The target was a bacterial hemerythrin-like metal-binding protein.

Target sequence: MGITWREDLAIGVDQIDDQHKELLARFDLLLSSCKEGKGREEVLHLLTFLDDYVISHFSDEEKLQKQSGFPEYESHHAEHVSFIARLAELKERMRSEGGVQIDHVLDTNKLLLDWLLRHISVRDRALGRHLKSQGTA

Starting binder sequence: SVERETLEFFSNTAEFLEERARYLIREGIENPGDPIYVDDLKIAEILIHLIIEYLEVVIDLFEQRGMKYVPELKRALAILERSRREAIAFLKSR

In silico complex, binder last:
Amino acid sequence: MGITWREDLAIGVDQIDDQHKELLARFDLLLSSCKEGKGREEVLHLLTFLDDYVISHFSDEEKLQKQSGFPEYESHHAEHVSFIARLAELKERMRSEGGVQIDHVLDTNKLLLDWLLRHISVRDRALGRHLKSQGTA
Amino acid sequence: SVERETLEFFSNTAEFLEERARYLIREGIENPGDPIYVDDLKIAEILIHLIIEYLEVVIDLFEQRGMKYVPELKRALAILERSRREAIAFLKSR
């Protein structure tokens, strides 16, 4: 059974929720491809998506955080910087090693799962609650 | 090694989610007028399900490649599966 968007995941900001829906769809595709034995090739497709997604999504979130006076802005920004750095390191290892290896697939899964745990379930939920308390959600 | 780092990630994640789910269940019982604990438990159940799906793929991959720590990964999977069942049971009781 695949991973599908559930309304329980929504934080109440349409643009951010749409971006999360797209990310989950990409993760579900990666998972399906790994079950079919194709995960190595699909990792490169996901990493290409993440280059554009990360810049746009994090920028959009940080703009909302600044505009609303979100008290956890600095820690949330630090997590974004850390994720971008880890993604860049993974991509460089794949390029320098001449292709995708089994350990790269495992590292990509850990990076994505860690991001899902920290970013969607804890940090973006806190932002959504903050915006609702100010009547801006 | 990749094998040990992978085990440590899933073991730590399983323990965290188990403790999180148990905390939210306890707080939901002790604070029935506050919906945040049930709402957060719904999110936790979704995340536990996601982690289970990825861990199953990792276990299959480790078995196919003869990699180390498959029994330990399966123990982490069992923790997640139990935690998910407990969360679902509590959510149905509400």

All structures and outcomes described here were predicted by computation, not measured, and real binding may differ.

## Round 1: F9Q and L50R

With F9Q and L50R, the predicted interaction lost strength against the incumbent, the best design so far, which here was the starting binder. Binder Phe9 had rested against target Lys110, Leu113 and Asp114, and binder Leu50 against target Ile3, Leu113 and Leu116. The variant could not be placed reliably on the target and was dropped. Burying a charged arginine among aliphatic side chains is usually costly, but the glutamine may have shared the blame.

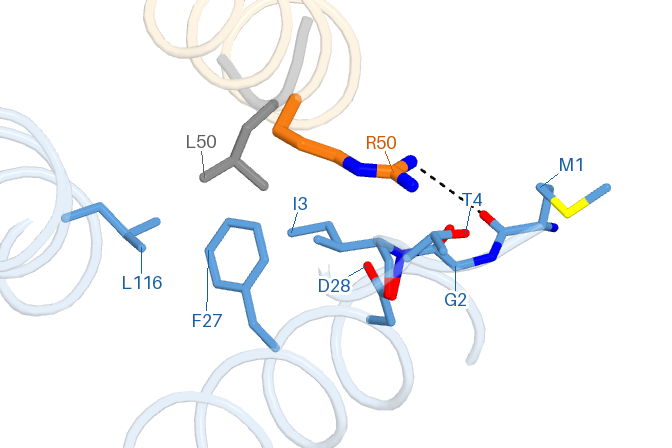
Close-up of L50R, with the old side chain in gray, the new one in orange and target residues, including Ile3, Phe27 and Leu116, in blue. Dashes in these pictures mark polar contacts in a single prediction; the text goes by what most predictions agree on, which may be fewer bonds.

## Round 2: V2H

The computed verdict on V2H was that it was inconsequential, so the incumbent stayed. Near the start of the binder's first helix, Val2 had touched target Asp103 and Leu106, whereas histidine reached only Asp103. Binder Ile51 also lost contact with target Leu113. These losses apparently cost little.

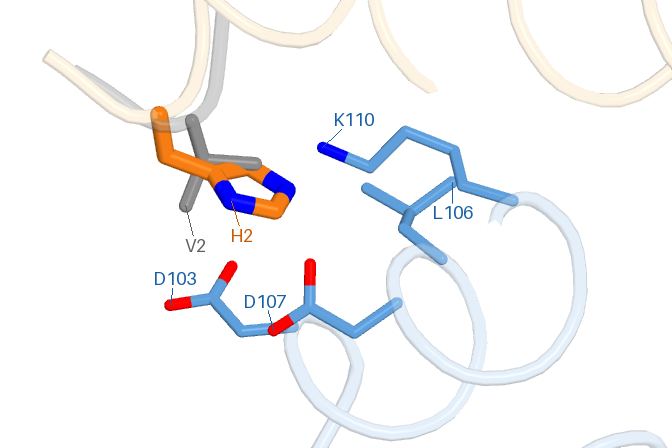
V2H beside target Asp103, Leu106, Asp107 and Lys110.

## Round 3: F9L and I46L

Predicted affinity for the F9L and I46L variant was lower than the incumbent's, and neither mutation was kept. Ile46, in the binder's second helix, had lain against target Arg6, Asp8 and Leu9, while binder Phe9 covered the area around target Leu113. No dependable arrangement emerged for the variant. Both positions remained hydrophobic, which suggested that size or shape mattered at one or both.

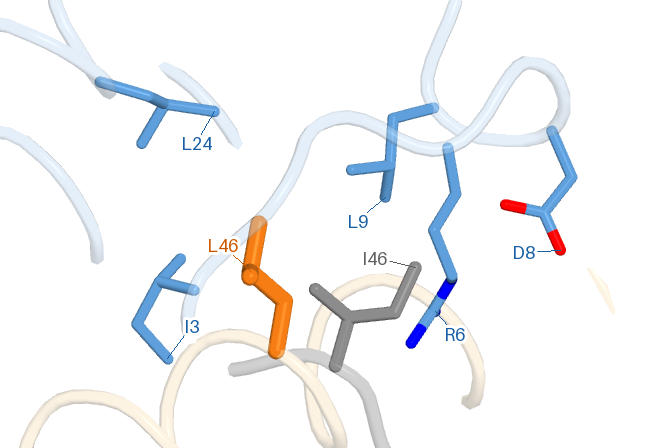
I46L with target Ile3, Arg6, Asp8 and Leu9.

## Round 4: Y54L and V57I

Y54L and V57I left the binder on par with the incumbent in modelled binding and were not carried forward. In the second helix, Leu54 preserved the tyrosine's contacts with target Leu31, Asn109 and Leu113, but gave up Ile3 and a hydrogen bond to the Phe27 backbone. The larger Ile57 added target Cys34 to the valine's partners, Leu31 and Lys35.

Elsewhere, binder Leu50 reached target Phe27, while binder Phe9, Phe10 and Val58 parted from target Asp114, Leu113 and Leu106, respectively. Gains and losses may have cancelled.

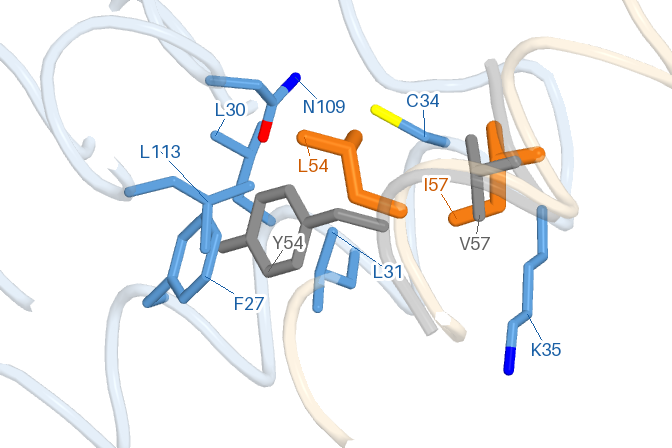
Y54L and V57I among target Phe27, Leu31, Cys34, Lys35, Asn109 and Leu113.

## Round 5: F9I

The F9I variant was predicted to bind about as well as the incumbent, which remained in place. A smaller, branched side chain replaced the ring that had faced target Lys110, Leu113 and Asp114. The result hinted that aromaticity was dispensable here, but the variant's placement was too uncertain to show what isoleucine touched.

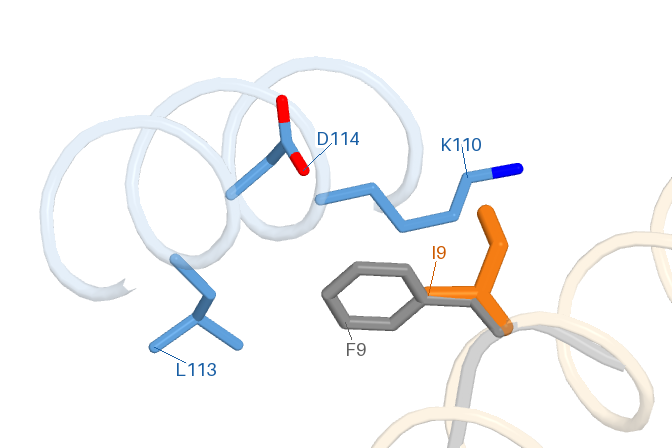
F9I, laid onto the earlier design's pose, near target Lys110, Leu113 and Asp114.

## Round 6: I43S and Y54F

With I43S and Y54F, the computed interaction kept the incumbent's strength, and the pair was set aside. Binder Ile43 had spanned target Asp8, Leu9, Ser121 and Arg125, of which the small serine retained only Arg125. Binder Phe54 lacked the hydroxyl needed to hydrogen-bond to the backbone of target Phe27, but its ring met that residue along with Leu31, Asn109 and Leu113. Binder Glu53 also gained target Ile3. As in round 4, hydrophobic contact at position 54 seemed more important than the hydrogen bond.

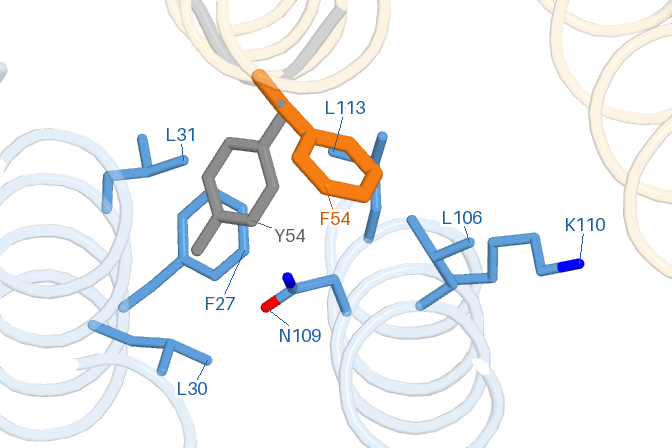
Y54F surrounded by target Phe27, Leu31, Asn109 and Leu113.

## Round 7: L47H and E53I

The prediction judged L47H with E53I neutral, leaving the incumbent unchanged. In the binder's second helix, Leu47 had contacted target Leu117 and Ser121, while Glu53 had leaned on target Leu31 and formed a salt bridge with Lys35. Isoleucine could not maintain that charge pair, but without a trustworthy model of the complex, any compensation went unexplained.

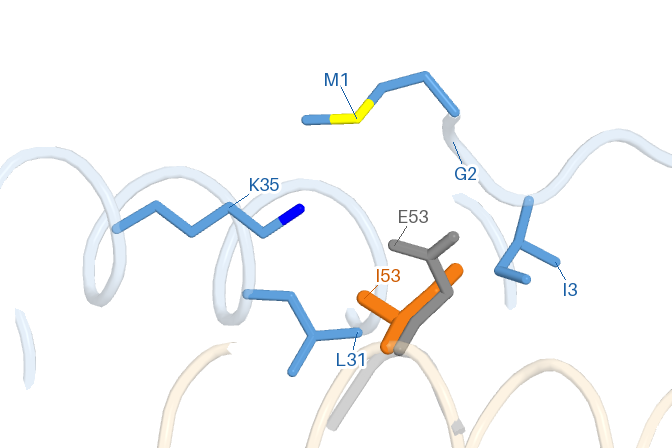
E53I near target Met1, Ile3, Leu31 and Lys35.

## Round 8: E53L

Predicted affinity for E53L was similar to the incumbent's, so binder Glu53 stayed. Leucine surrendered the salt bridge to target Lys35, kept Leu31 and picked up Met1 and Ile3. Exposed salt bridges often contribute little because water competes for both charges, so the added nonpolar contact was plausibly an even trade.

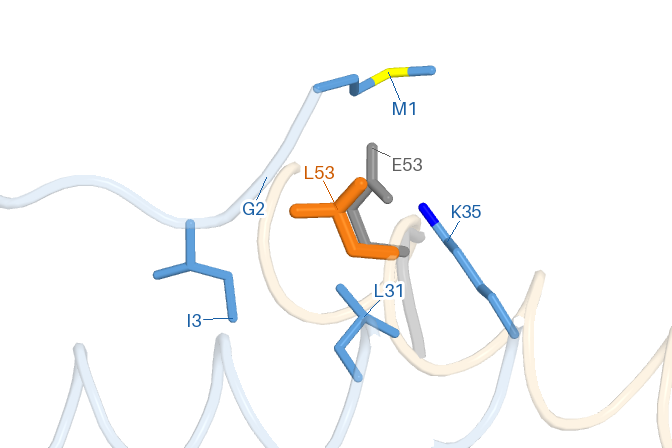
E53L alongside target Met1, Gly2, Ile3, Leu31 and Lys35.

## Round 9: E45W

E45W was expected to make the binder inferior to the incumbent and was rejected. Glu45, in the binder's second helix, had formed a salt bridge with target Arg6. Bulky, neutral tryptophan could not pair with that charge in the same way. This was a likely cause, although the variant's position on the target was unresolved.

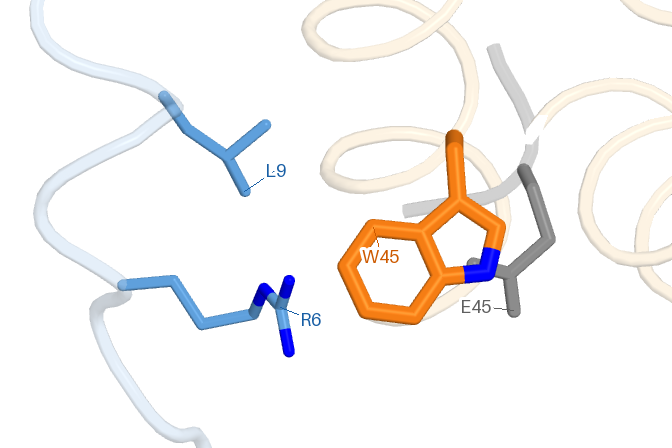
E45W next to target Arg6 and Leu9.

## Round 10: I46Y

The I46Y variant bound better in the prediction and became the incumbent. Like isoleucine, binder Tyr46 touched target Arg6 and Leu9, but it exchanged Asp8 for Ile3 and formed a hydrogen bond to the backbone of target Thr4. Binder Lys42 gained a backbone hydrogen bond with target Arg6, and binder Leu50 met target Phe27. Tyrosine probably suited this site because its ring could cover nonpolar side chains while its polar tip reached the backbone of the target's N-terminal loop.

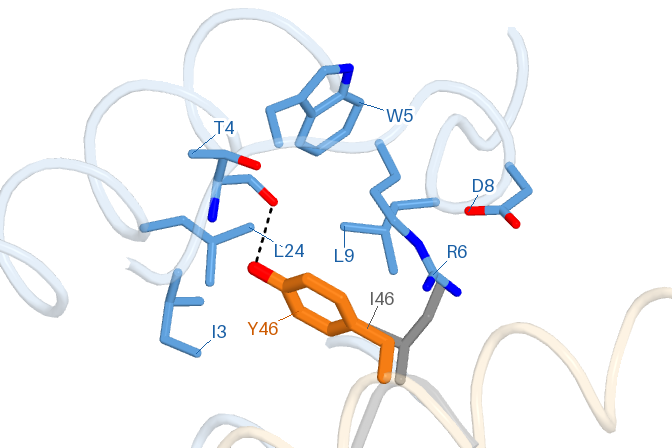
I46Y among target Ile3, Thr4, Arg6, Asp8 and Leu9.

## Round 11: F10Y

With F10Y, the modelled interaction gained strength over the incumbent, and the mutation was carried forward with I46Y. In the binder's first helix, Phe10 had only grazed target Leu113, whereas tyrosine settled against it. Binder Leu50 shifted from target Phe27 to Leu116, and binder Tyr54 lost its packing against target Phe27. The new hydroxyl showed no hydrogen bond to the target, so the benefit may have come from a closer fit.

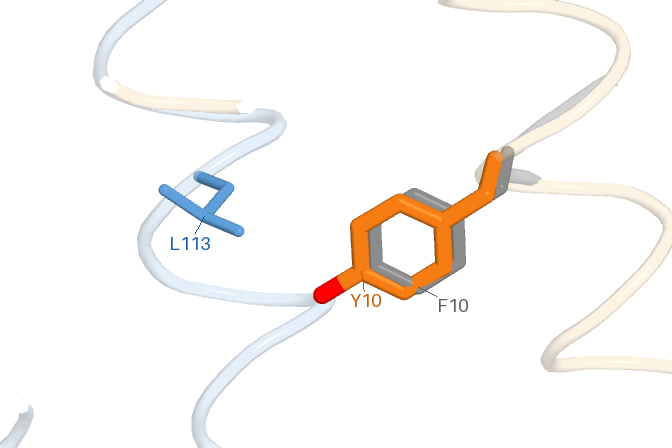
F10Y beside target Leu113.

## Round 12: Y46L

The computed verdict on Y46L was detrimental, and the tyrosine was retained. Leucine contacted target Ile3, Arg6 and Leu9, but the hydrogen bond to the Thr4 backbone disappeared, and binder Leu50 lost target Leu116. This supported the reading of round 10: an aliphatic side chain could reach similar neighbors, yet tyrosine's ring and hydroxyl appeared to offer more.

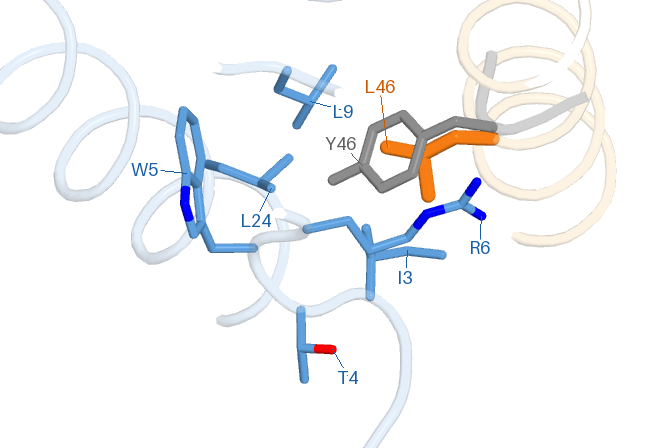
Y46L with target Ile3, Thr4, Arg6 and Leu9.

## Round 13: E45Y

Predicted affinity for E45Y fell below the incumbent's, so it was discarded. The salt bridge to target Arg6 vanished, and the tyrosine found no lasting partner on the target. Binder Lys42 also lost its backbone hydrogen bond with that arginine. Together with E45W, this suggested that aromatic bulk was a poor substitute for negative charge here.

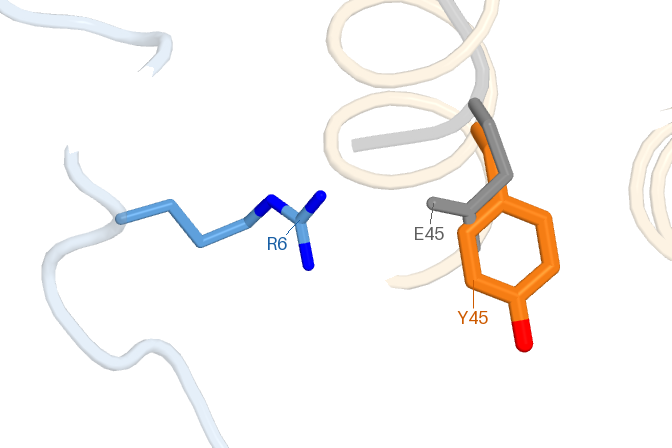
E45Y near target Arg6.

## Round 14: L47Q and R65Y

L47Q and R65Y made the binder far superior to the incumbent in predicted binding, and both joined I46Y and F10Y in the new incumbent. Binder Gln47 preserved leucine's contacts with target Leu117 and Ser121 and added a hydrogen bond to the Leu117 backbone. At the end of the binder's second helix, Tyr65 lay against target Ile102 as arginine had, perhaps offering it a better nonpolar surface.

The surroundings changed too. Binder His49 hydrogen-bonded to the backbone of target Gly2, and binder Glu53 moved from target Leu31 to Gly2. Binder Tyr54 gained target Leu116 but lost its hydrogen bond to Phe27, while binder Leu50 left target Leu113. Neither mutation was tested alone, so the large gain belonged to the pair.

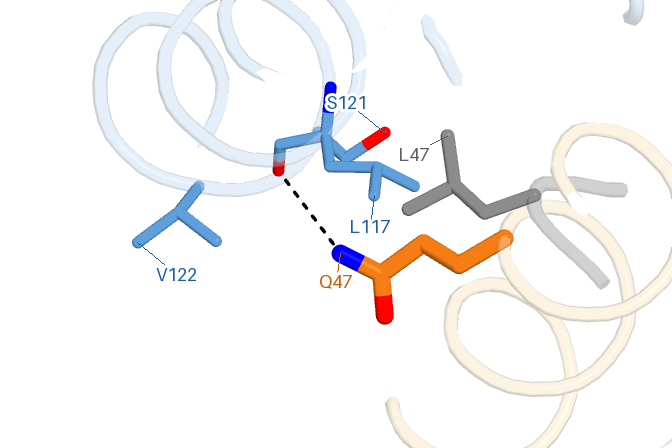
L47Q beside target Leu117, Ser121 and Val122.

## Round 15: E45D and F62W

The E45D and F62W variant was predicted to bind far worse than the incumbent and was dropped. Binder Asp45, though shorter than glutamate, still formed the salt bridge with target Arg6. Binder Trp62 only brushed target Leu106, against which phenylalanine had sat. Binder Val2 lost target Asp103 and Leu106, and binder Glu5 no longer lay near the like charge of target Asp107. The larger ring may have pushed the start of the first helix away, but the effects of the two mutations could not be separated.

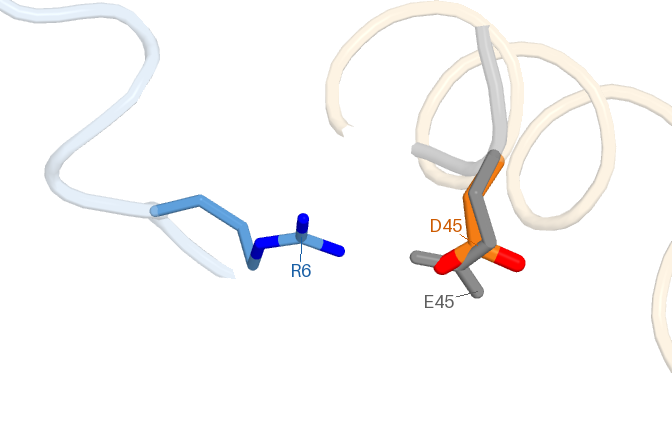
E45D with target Arg6.

## Round 16: L50A

With L50A, the computed interaction lost a great deal of strength against the incumbent, so binder Leu50 stayed. Alanine still touched target Ile3, and the direct contact alone did not explain the drop. Around it, binder His49 lost its hydrogen bond to target Gly2, and binder Tyr54 and Leu61 lost target Leu116 and Leu106, respectively.

In return, binder Tyr46 reached target Leu116, binder Glu53 regained target Leu31, and binder Tyr54 recovered its hydrogen bond to target Phe27. Shrinking leucine to a methyl group probably left a hollow that this rearrangement could not make up for.

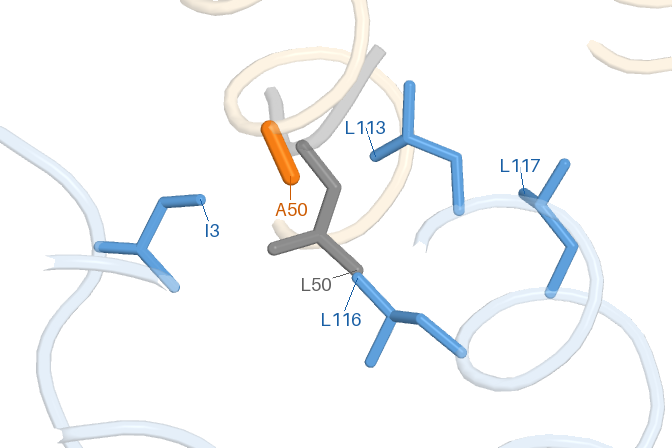
L50A among target Ile3, Leu113, Leu116 and Leu117.

## Round 17: I43L

I43L was judged inconsequential for predicted binding, and the incumbent stood. Leucine touched target Ser121 and Arg125 just as isoleucine had. Since serine had also been tolerated alongside Y54F, binder position 43 seemed undemanding about side-chain shape.

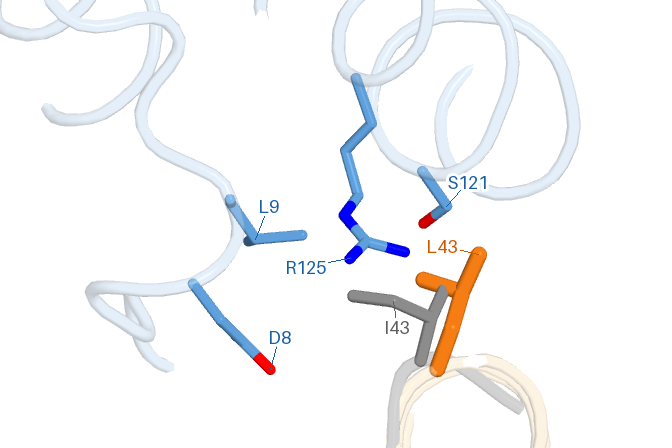
I43L near target Asp8, Leu9, Ser121 and Arg125.

## The best design and what the predictions favored

The highest-ranked design was the round 14 variant, which carried F10Y, I46Y, L47Q and R65Y and was predicted to bind far better than the start.

Final binder sequence: SVERETLEFYSNTAEFLEERARYLIREGIENPGDPIYVDDLKIAEYQIHLIIEYLEVVIDLFEQYGMKYVPELKRALAILERSRREAIAFLKSR

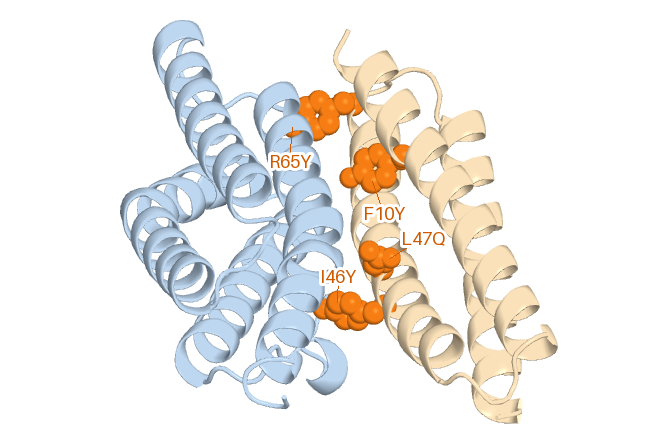
The whole final complex, with the target in pale blue, the binder in pale orange and the side chains that differ from the start as orange spheres.

The predictions favored a hydrophobic face, supplied mostly by the binder's second helix, with polar groups placed to reach the target's backbone. At its center, binder position 50 called for a substantial nonpolar side chain such as leucine against target Ile3. Tyrosine was preferred at position 46, where it bonded to the backbone of target Thr4, and at position 10, against target Leu113. Binder Gln47 and Tyr65 were favored as a pair, facing target Leu117 and Ile102, and glutamate did best at position 45, opposite target Arg6.

Binder position 54 accepted several large side chains that maintained contact with target Leu31, Asn109 and Leu113, although the alternatives were tested only alongside other mutations. Binder positions 2, 9, 43 and 53 each tolerated a single substitution without gain.

The predictions argued against shrinking binder Leu50, replacing Tyr46 with an aliphatic residue, or exchanging Glu45 for an aromatic one. On the less direct evidence of paired mutations, they also discouraged arginine at position 50 and tryptophan in place of binder Phe62 beside target Leu106.